The starting design was an antibody Fv that sat against bacterial mercuric reductase, mostly on the target's strands, using heavy CDR-H2 and CDR-H3 and light CDR-L3.

Target sequence: MKTIELHVTGMTCEGCENTVMKAVNELDGVTESMASHVEELTVVSYDTTLTNPEAITAAIEKVGYTVEGPVIKQSPVE

Starting design: VH: QVQLVQSGSEVKKPGASVKVSCKASGYTFTDYLISWVRQAPGQGLEWMGWIDPKKGKTKYGNNLQGRVTVTTDTSTATAYMEVRSLTSDDTAVYYCARNTISLSEDAFGVWGQGTLVTVSS VL: DVVMTQSPLSLPVTLGQPASISCRSSQSLVDSDGSTYVNWFQQRPGQSPRRLIYKVSNRSSGVPDRFSGSGSGTTFTLKISRVEAEDVGIYYCMQFDLFLSTFGQGTKVEIK

Predicted structure:
Amino acid sequence: MKTIELHVTGMTCEGCENTVMKAVNELDGVTESMASHVEELTVVSYDTTLTNPEAITAAIEKVGYTVEGPVIKQSPVE
Amino acid sequence: QVQLVQSGSEVKKPGASVKVSCKASGYTFTDYLISWVRQAPGQGLEWMGWIDPKKGKTKYGNNLQGRVTVTTDTSTATAYMEVRSLTSDDTAVYYCARNTISLSEDAFGVWGQGTLVTVSS
Amino acid sequence: DVVMTQSPLSLPVTLGQPASISCRSSQSLVDSDGSTYVNWFQQRPGQSPRRLIYKVSNRSSGVPDRFSGSGSGTTFTLKISRVEAEDVGIYYCMQFDLFLSTFGQGTKVEIK
């Protein structure tokens, strides 16, 4: 199991959060998710043998929201 | 100032339940999760779970097997944690802490003072 | 589940000298994008835990700069550059996962 944070824009309310979570939770291999429109994040716990970040991204985009990718660091924190 | 103030210590017999309160002030209660952590005497910290006060969504740790219920009352900005079917192994200090879904500075940055629950016959 | 293992479990130190605490995870905590979610907490005697470090190396507001965190992969370190009397207490690392967070066993720091 792995947990990933995705930067997701276009959510403006709790209804948008619920739509994203429902779409992501329907993927085989996803066990839990939480979306926040205020923080522009969707956090997903998933089985790496059944799904991957690209499939999760596709599911979110299919319901009309923009994924700007996982939280990615360009250089070391220090 | 952001504060979490917990209810006072309790002494319980095995088989009883306990409900600990955590009153929040200094911030918008529904914008943050409330997490619960316990610490048995002389032992380390054990994560128990959290509640989202806005949606009522909860997540529990694996160790308490359905004996824990967390709730909130948004009108009083208060979170509650109940442990049922107490045993002596549940003797601990119980903490609430403010949390968010992200690993920001706000996650676990504010803790309550702790509530000692003693379970003895 | 991720297990966090601290060493040493007891650390007697001399005032003014450096101290170092290690925390090792049972699995790599660095994913393909380089993200790592390890926090450090201090618990002074009789007090609630206080977060010192988040995301491996970021100091929380109000934490003195003598505290620093580092590490990657499976090994993480908290350093105190010059131990002061107020630094006595138990230090915990934590792997933060919103759906299942886990703490190390703690390291008791005491002045010898």

All structures and outcomes described here were computed, not measured. Residues are numbered sequentially along each chain, not by an antibody scheme.

Heavy Trp50 and Ile101 and light Leu98 and Phe99 gathered around target Met34, the last three also covering target Val43. Around this hydrophobic center, heavy Lys55 and Lys59 formed salt bridges with target Glu17 and Glu32, respectively.

The first candidate combined heavy I101V with light N58F and D97G. Heavy Ile101 had rested on target Met34, Ser36 and Val43, light Asp97 had hydrogen-bonded to target Thr3, and light Asn58 had no stable contact. Predicted affinity was lower, and no reliable binding position emerged. Trimming two contacting side chains may have cost both packing and a hydrogen bond.

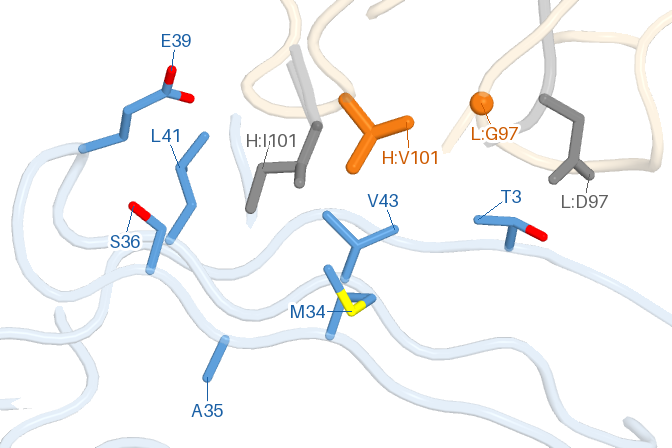
Heavy I101V and light D97G are overlaid on the earlier pose, with old side chains gray, new ones orange, and target residues, including Thr3, Met34 and Val43, blue. The close-ups each come from a single predicted structure, whose polar contacts are dashed; the description keeps to bonds found in a majority of the models.

The next candidate carried light S57K and F99P. Light Ser57 had no regular partner, whereas light Phe99 had spread across target Glu32, Ser33, Met34, Val43 and Ser45. The pair was expected to hurt, and the binder could not be placed with confidence. Proline probably could not replace the broad aromatic surface, and it may also have distorted the loop.

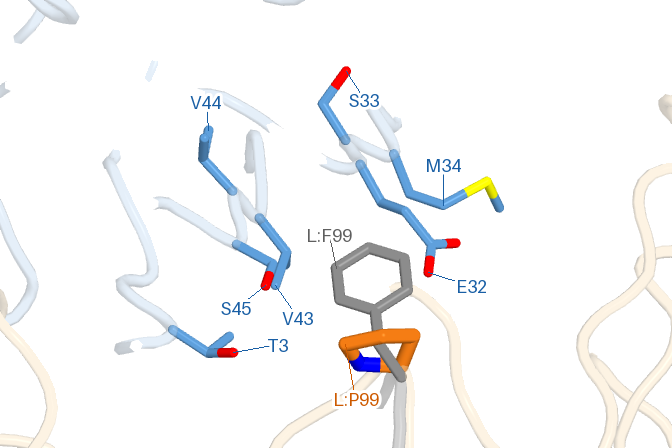
Light F99P is overlaid on the earlier pose beside target Glu32, Met34 and Val43.

Heavy D52L came with light D33G and S57R. Heavy Asp52 had grazed target Met34, light Asp33 had brushed target Pro70, Val71 and Ile72, and light Ser57 had no lasting contact. This combination was predicted to be damaging and gave no dependable pose. Such faint original contacts did not explain the loss.

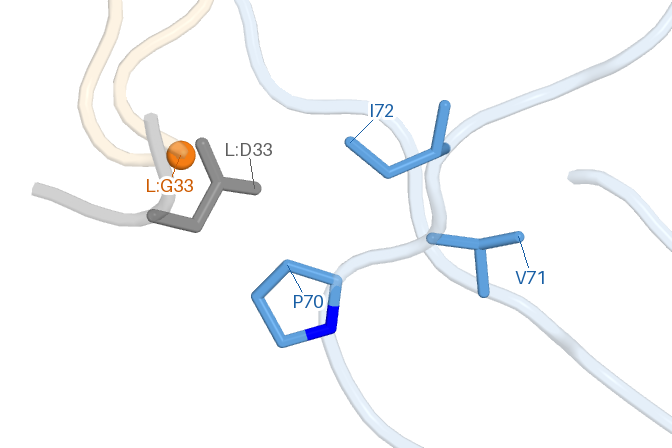
Light D33G is shown near target Pro70, Val71 and Ile72.

Another candidate paired heavy K55Q with light Y37S. Heavy Lys55 had made the salt bridge to target Glu17, while light Tyr37 had only skimmed target Glu5 and Val71. Predicted affinity was higher, making this the best design so far. Heavy Gln55 held target Glu17 through a hydrogen bond, and the binder shifted. Light Asp33 gained a salt bridge to target Lys2, and light Ser35 bonded backbone to backbone with target Thr3. Removing the bulky tyrosine may have let CDR-L1 approach that strand, although neither mutation was tested alone.

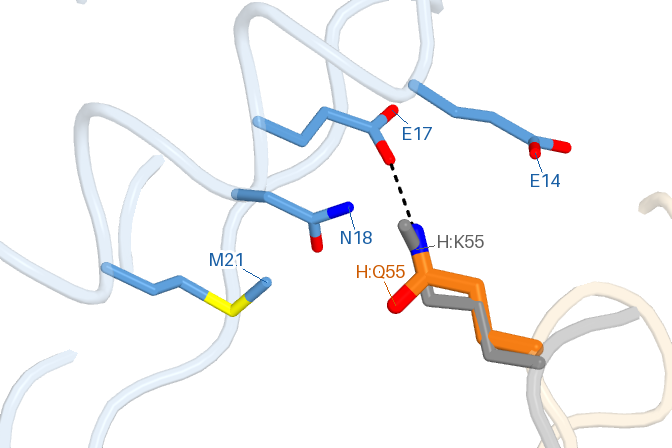
Heavy K55Q is shown with target Glu14, Glu17, Asn18 and Met21.

Heavy L103K and light L98F were tried on that new background. The backbone of heavy Leu103 had bonded to target Glu5, and light Leu98 had lain against target Met34 and Val43. The mutations were expected to hurt badly, and the complex had no trustworthy arrangement. Phenylalanine may have crowded the hydrophobic center, or lysine may have unsettled CDR-H3.

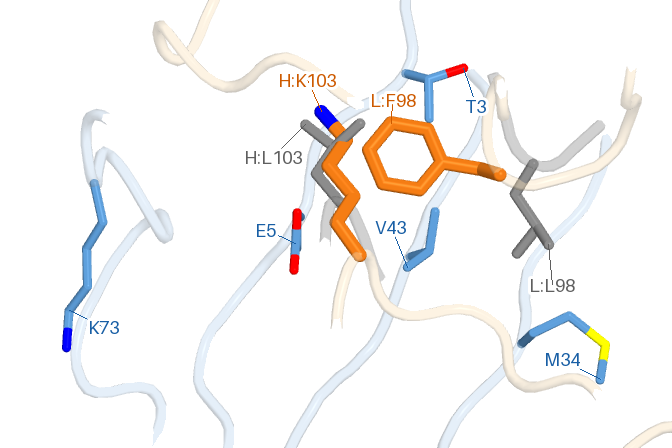
Light L98F and heavy L103K appear with target Glu5, Met34 and Val43.

Next came heavy S102L with light G34V. Heavy Ser102 had hydrogen-bonded to target Glu39, and light Gly34 had lightly touched target Lys2 and Thr3. Predicted affinity fell. Heavy Leu102 met target Leu41 and light Val34 met target Ile72, but the serine's bond disappeared, as did the bonds from light Ser35 to the backbone of target Thr3 and Ile4. The added hydrophobic contact apparently did not repay those losses.

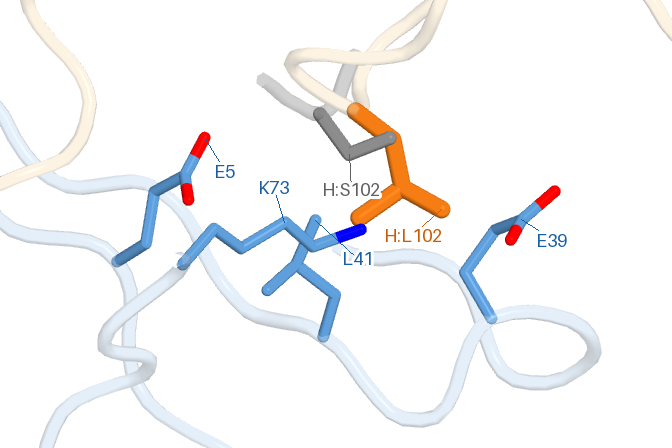
Heavy S102L is drawn beside target Glu39 and Leu41.

Heavy K54S was tested alone, replacing a lysine that had leaned on target Glu14. It was predicted to be very damaging, with no convincing pose. In this background, the long, positive side chain may have helped to steady CDR-H2 against an acidic target helix.

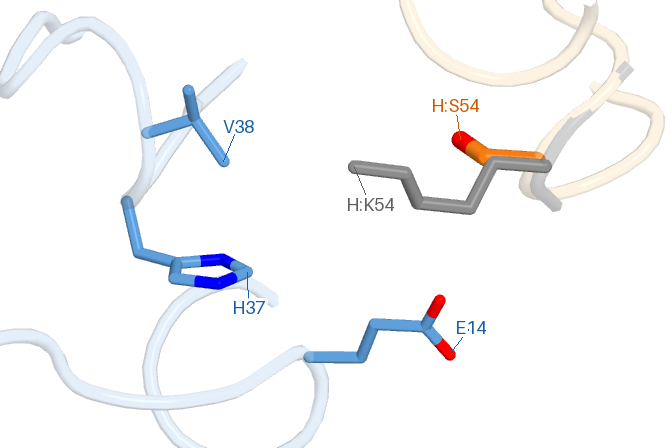
Heavy K54S is overlaid on the earlier pose near target Glu14, His37 and Val38.

Light S35G removed a side chain from a residue that had contacted target Thr3, Ile4 and Glu5 and bonded to the backbone of the first two. The mutation was predicted to be advantageous and was kept. Light Gly35 retained only the backbone-to-backbone bond with target Thr3, while light Phe99 gained contact with target Val44. A backbone bond needs no side chain, and glycine may have let the light chain settle more comfortably here.

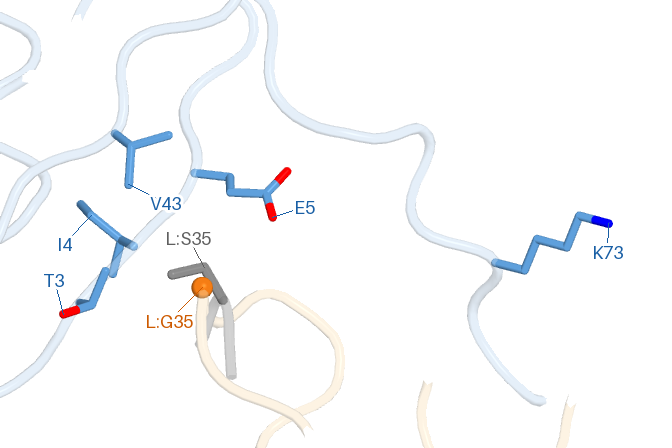
Light S35G is shown along target Thr3, Ile4 and Glu5.

The following candidate joined heavy D31N and N99T. Heavy Asp31 had just reached target Val38, and heavy Asn99 had no consistent contact. Together the mutations were expected to help, and both were carried forward. Heavy Asn31 now rested against target Val38, while heavy Thr99 still lacked a target partner. A neutral amide may suit that hydrophobic neighbor better than a carboxylate, though the threonine could have contributed through loop shape.

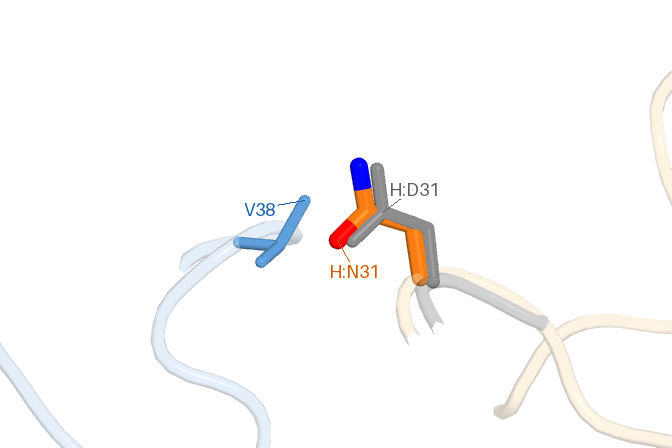
Heavy D31N is shown beside target Val38.

Heavy D52S then shortened an aspartate that by now lay against target Met34. Predicted affinity was about the same, so the best design so far stood. Heavy Ser52 scarcely reached the methionine, but heavy Gln55 gained contacts with target Met21 and Met34 and a hydrogen bond to the backbone of target Ala35. The neighbor's gains plausibly offset the loss.

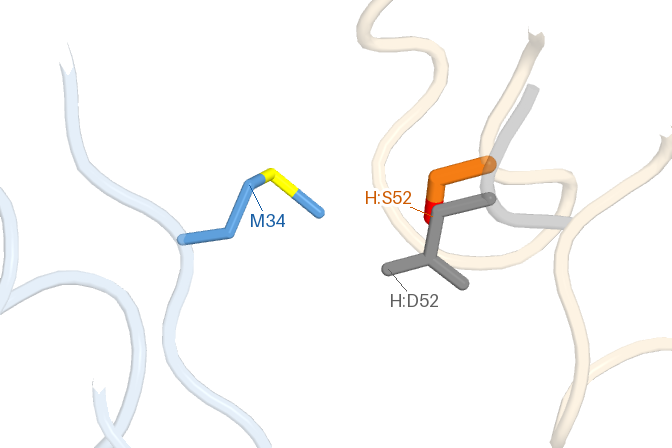
Heavy D52S is drawn next to target Met34.

Heavy T100H and S104K were combined with light D31N. Heavy Thr100 had touched target Glu39, heavy Ser104 had no stable partner, and light Asp31 had formed a salt bridge with target Lys2. Predicted affinity was much lower. The binder adopted a different pose, in which heavy Lys104 paired with target Glu5, heavy His100 grazed target Pro76, and light Asn31 only brushed target Lys2 and Thr3. One new salt bridge seemingly could not replace the earlier arrangement.

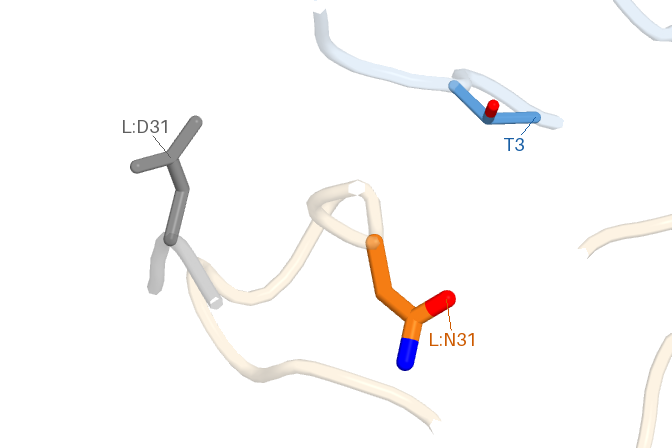
Light D31N is shown near target Thr3, with the old binder overlaid on the new pose.

Heavy W50Y accompanied light D97R and L98I. Heavy Trp50 had covered target Met34, light Asp97 had bonded to target Thr3, and light Leu98 had contacted target Met34 and Val43. The set was predicted to be highly damaging. In a shifted pose, heavy Tyr50 and Leu33 touched target Met34, but light Ile98 kept only target Val43, and light Arg97 met target Thr3 without a hydrogen bond. The backbone bonds of heavy Leu103 and light Gly35 also vanished. Reshaping the center probably pulled the binder out of register with target Thr3 and Glu5, though no single mutation could be blamed.

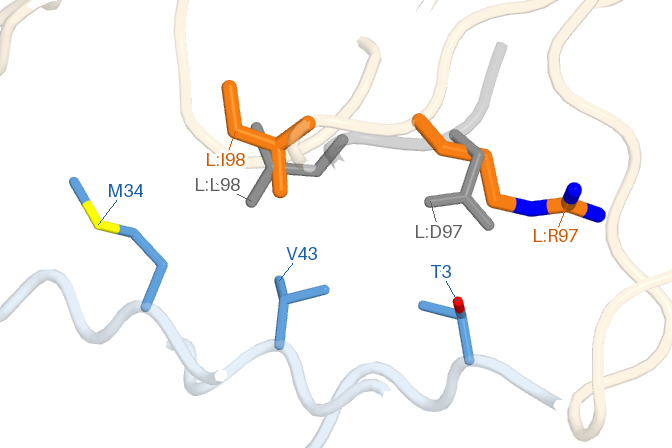
Light D97R and L98I appear with target Thr3, Met34 and Val43.

Heavy D52S and K54S returned together, alongside light V30D. Heavy Asp52 had contacted target Met34, heavy Lys54 had rested on target Glu14 and formed a salt bridge with target Glu17, and light Val30 had no persistent contact. Predicted affinity rose, and all three were kept. Heavy Ser54 still touched target Glu14, heavy Ser52 grazed target Met34, and heavy Gln55 again reached target Met34 and the backbone of Ala35. Light Asp30 found no steady partner.

Heavy K54S alone had been expected to hurt greatly, so its effect evidently depended on context. Perhaps the lysine became dispensable once the nearby negative charge of heavy Asp52 was gone and heavy Gln55 anchored the loop. Light V30D or the mutations kept in between could also have mattered.

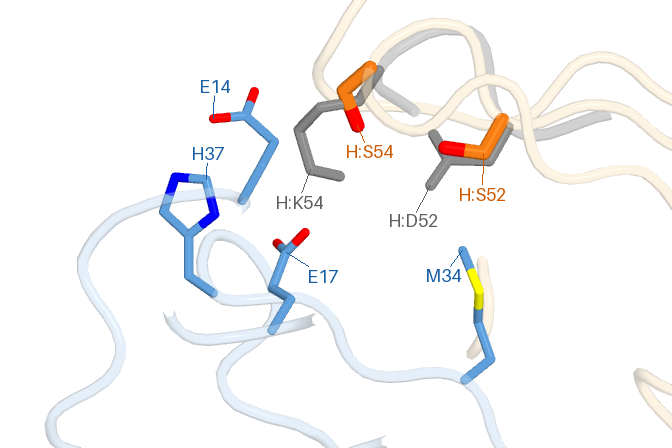
Heavy K54S and D52S are shown with target Glu14, Glu17 and Met34.

Heavy L103F was paired with the reversion light G35S. Heavy Leu103 had lain against target Glu5 and bonded to it through its own backbone, while light Gly35 had bonded to the backbone of target Thr3. The pair was predicted to be tolerated, without gain, and was not kept. Both new residues made only glancing contact with target Glu5, and both bonds were lost. The contacts did not explain why this cost so little.

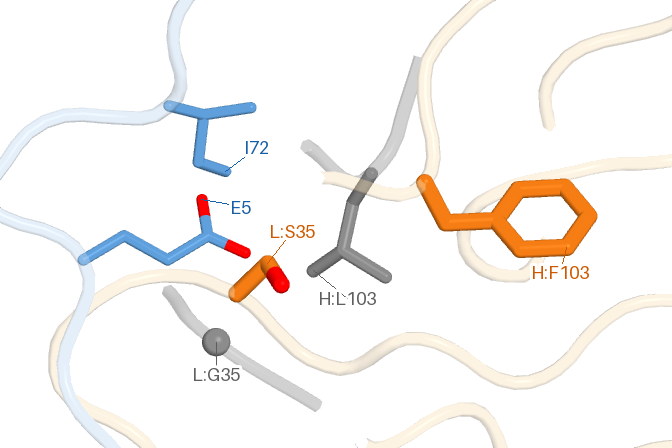
Light G35S and heavy L103F appear near target Glu5 and Ile72, with the old binder overlaid on the new pose.

Heavy S102R replaced a serine that had bonded to target Glu39 through both backbone and side chain. The mutation was expected to hurt. Heavy Arg102 formed a salt bridge with target Glu39, bonded to its backbone and touched target Leu41. However, heavy Thr100 lost target Glu39, and heavy Ile101 lost its backbone bond to that residue and its contact with target Ala35. As with leucine earlier, a large side chain seemed to disrupt bonds that serine allowed.

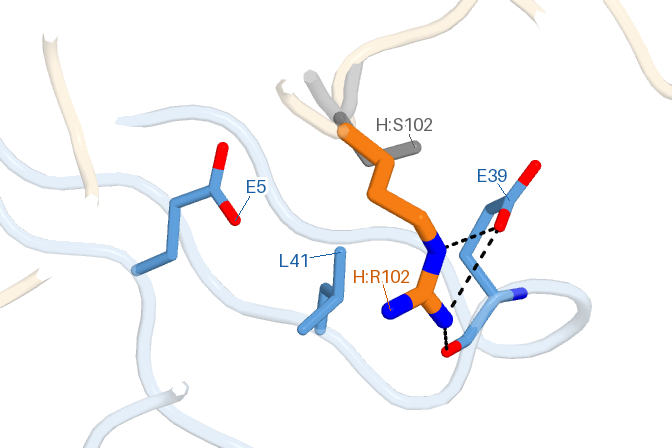
Heavy S102R is drawn with target Glu5, Glu39 and Leu41.

The best design overall carried heavy D31N, D52S, K54S, K55Q and N99T with light V30D, S35G and Y37S. Its predicted affinity was much higher than that of the starting design, and its interface was modelled with confidence.

Final design: VH: QVQLVQSGSEVKKPGASVKVSCKASGYTFTNYLISWVRQAPGQGLEWMGWISPSQGKTKYGNNLQGRVTVTTDTSTATAYMEVRSLTSDDTAVYYCARTTISLSEDAFGVWGQGTLVTVSS VL: DVVMTQSPLSLPVTLGQPASISCRSSQSLDDSDGGTSVNWFQQRPGQSPRRLIYKVSNRSSGVPDRFSGSGSGTTFTLKISRVEAEDVGIYYCMQFDLFLSTFGQGTKVEIK

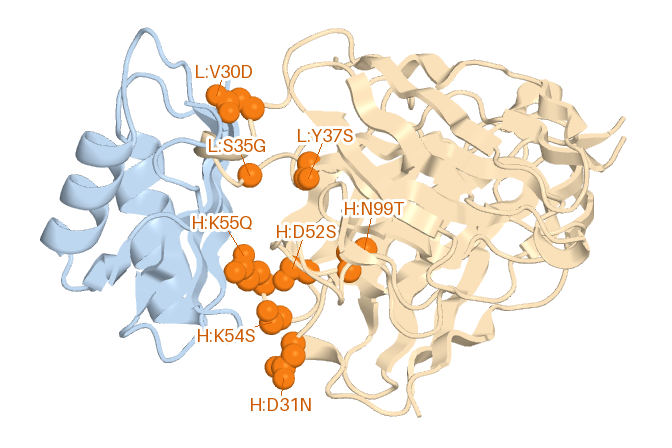
The whole final complex shows the target in pale blue and the binder in pale orange, with side chains that differ from the start as orange spheres.

Against this target, the predictions favored a hydrophobic center of heavy Trp50 and Ile101 and light Leu98 and Phe99 over target Met34 and Val43. Around it, they favored a small hydrogen-bonding residue at heavy 102 for target Glu39, and neutral amides at heavy 55 for target Glu17 and Ala35 and at heavy 31 for target Val38, though both amides arrived with other mutations. Light Asp97 and Gly35 held target Thr3, heavy Leu103 met target Glu5, and heavy Lys57 and Lys59, never varied, held target Ser33 and Glu32. The predictions disfavored bulk at heavy 102, shortening heavy Lys54 on its own, and combinations that reshaped the center or removed light Asp31, Asp33 or Asp97.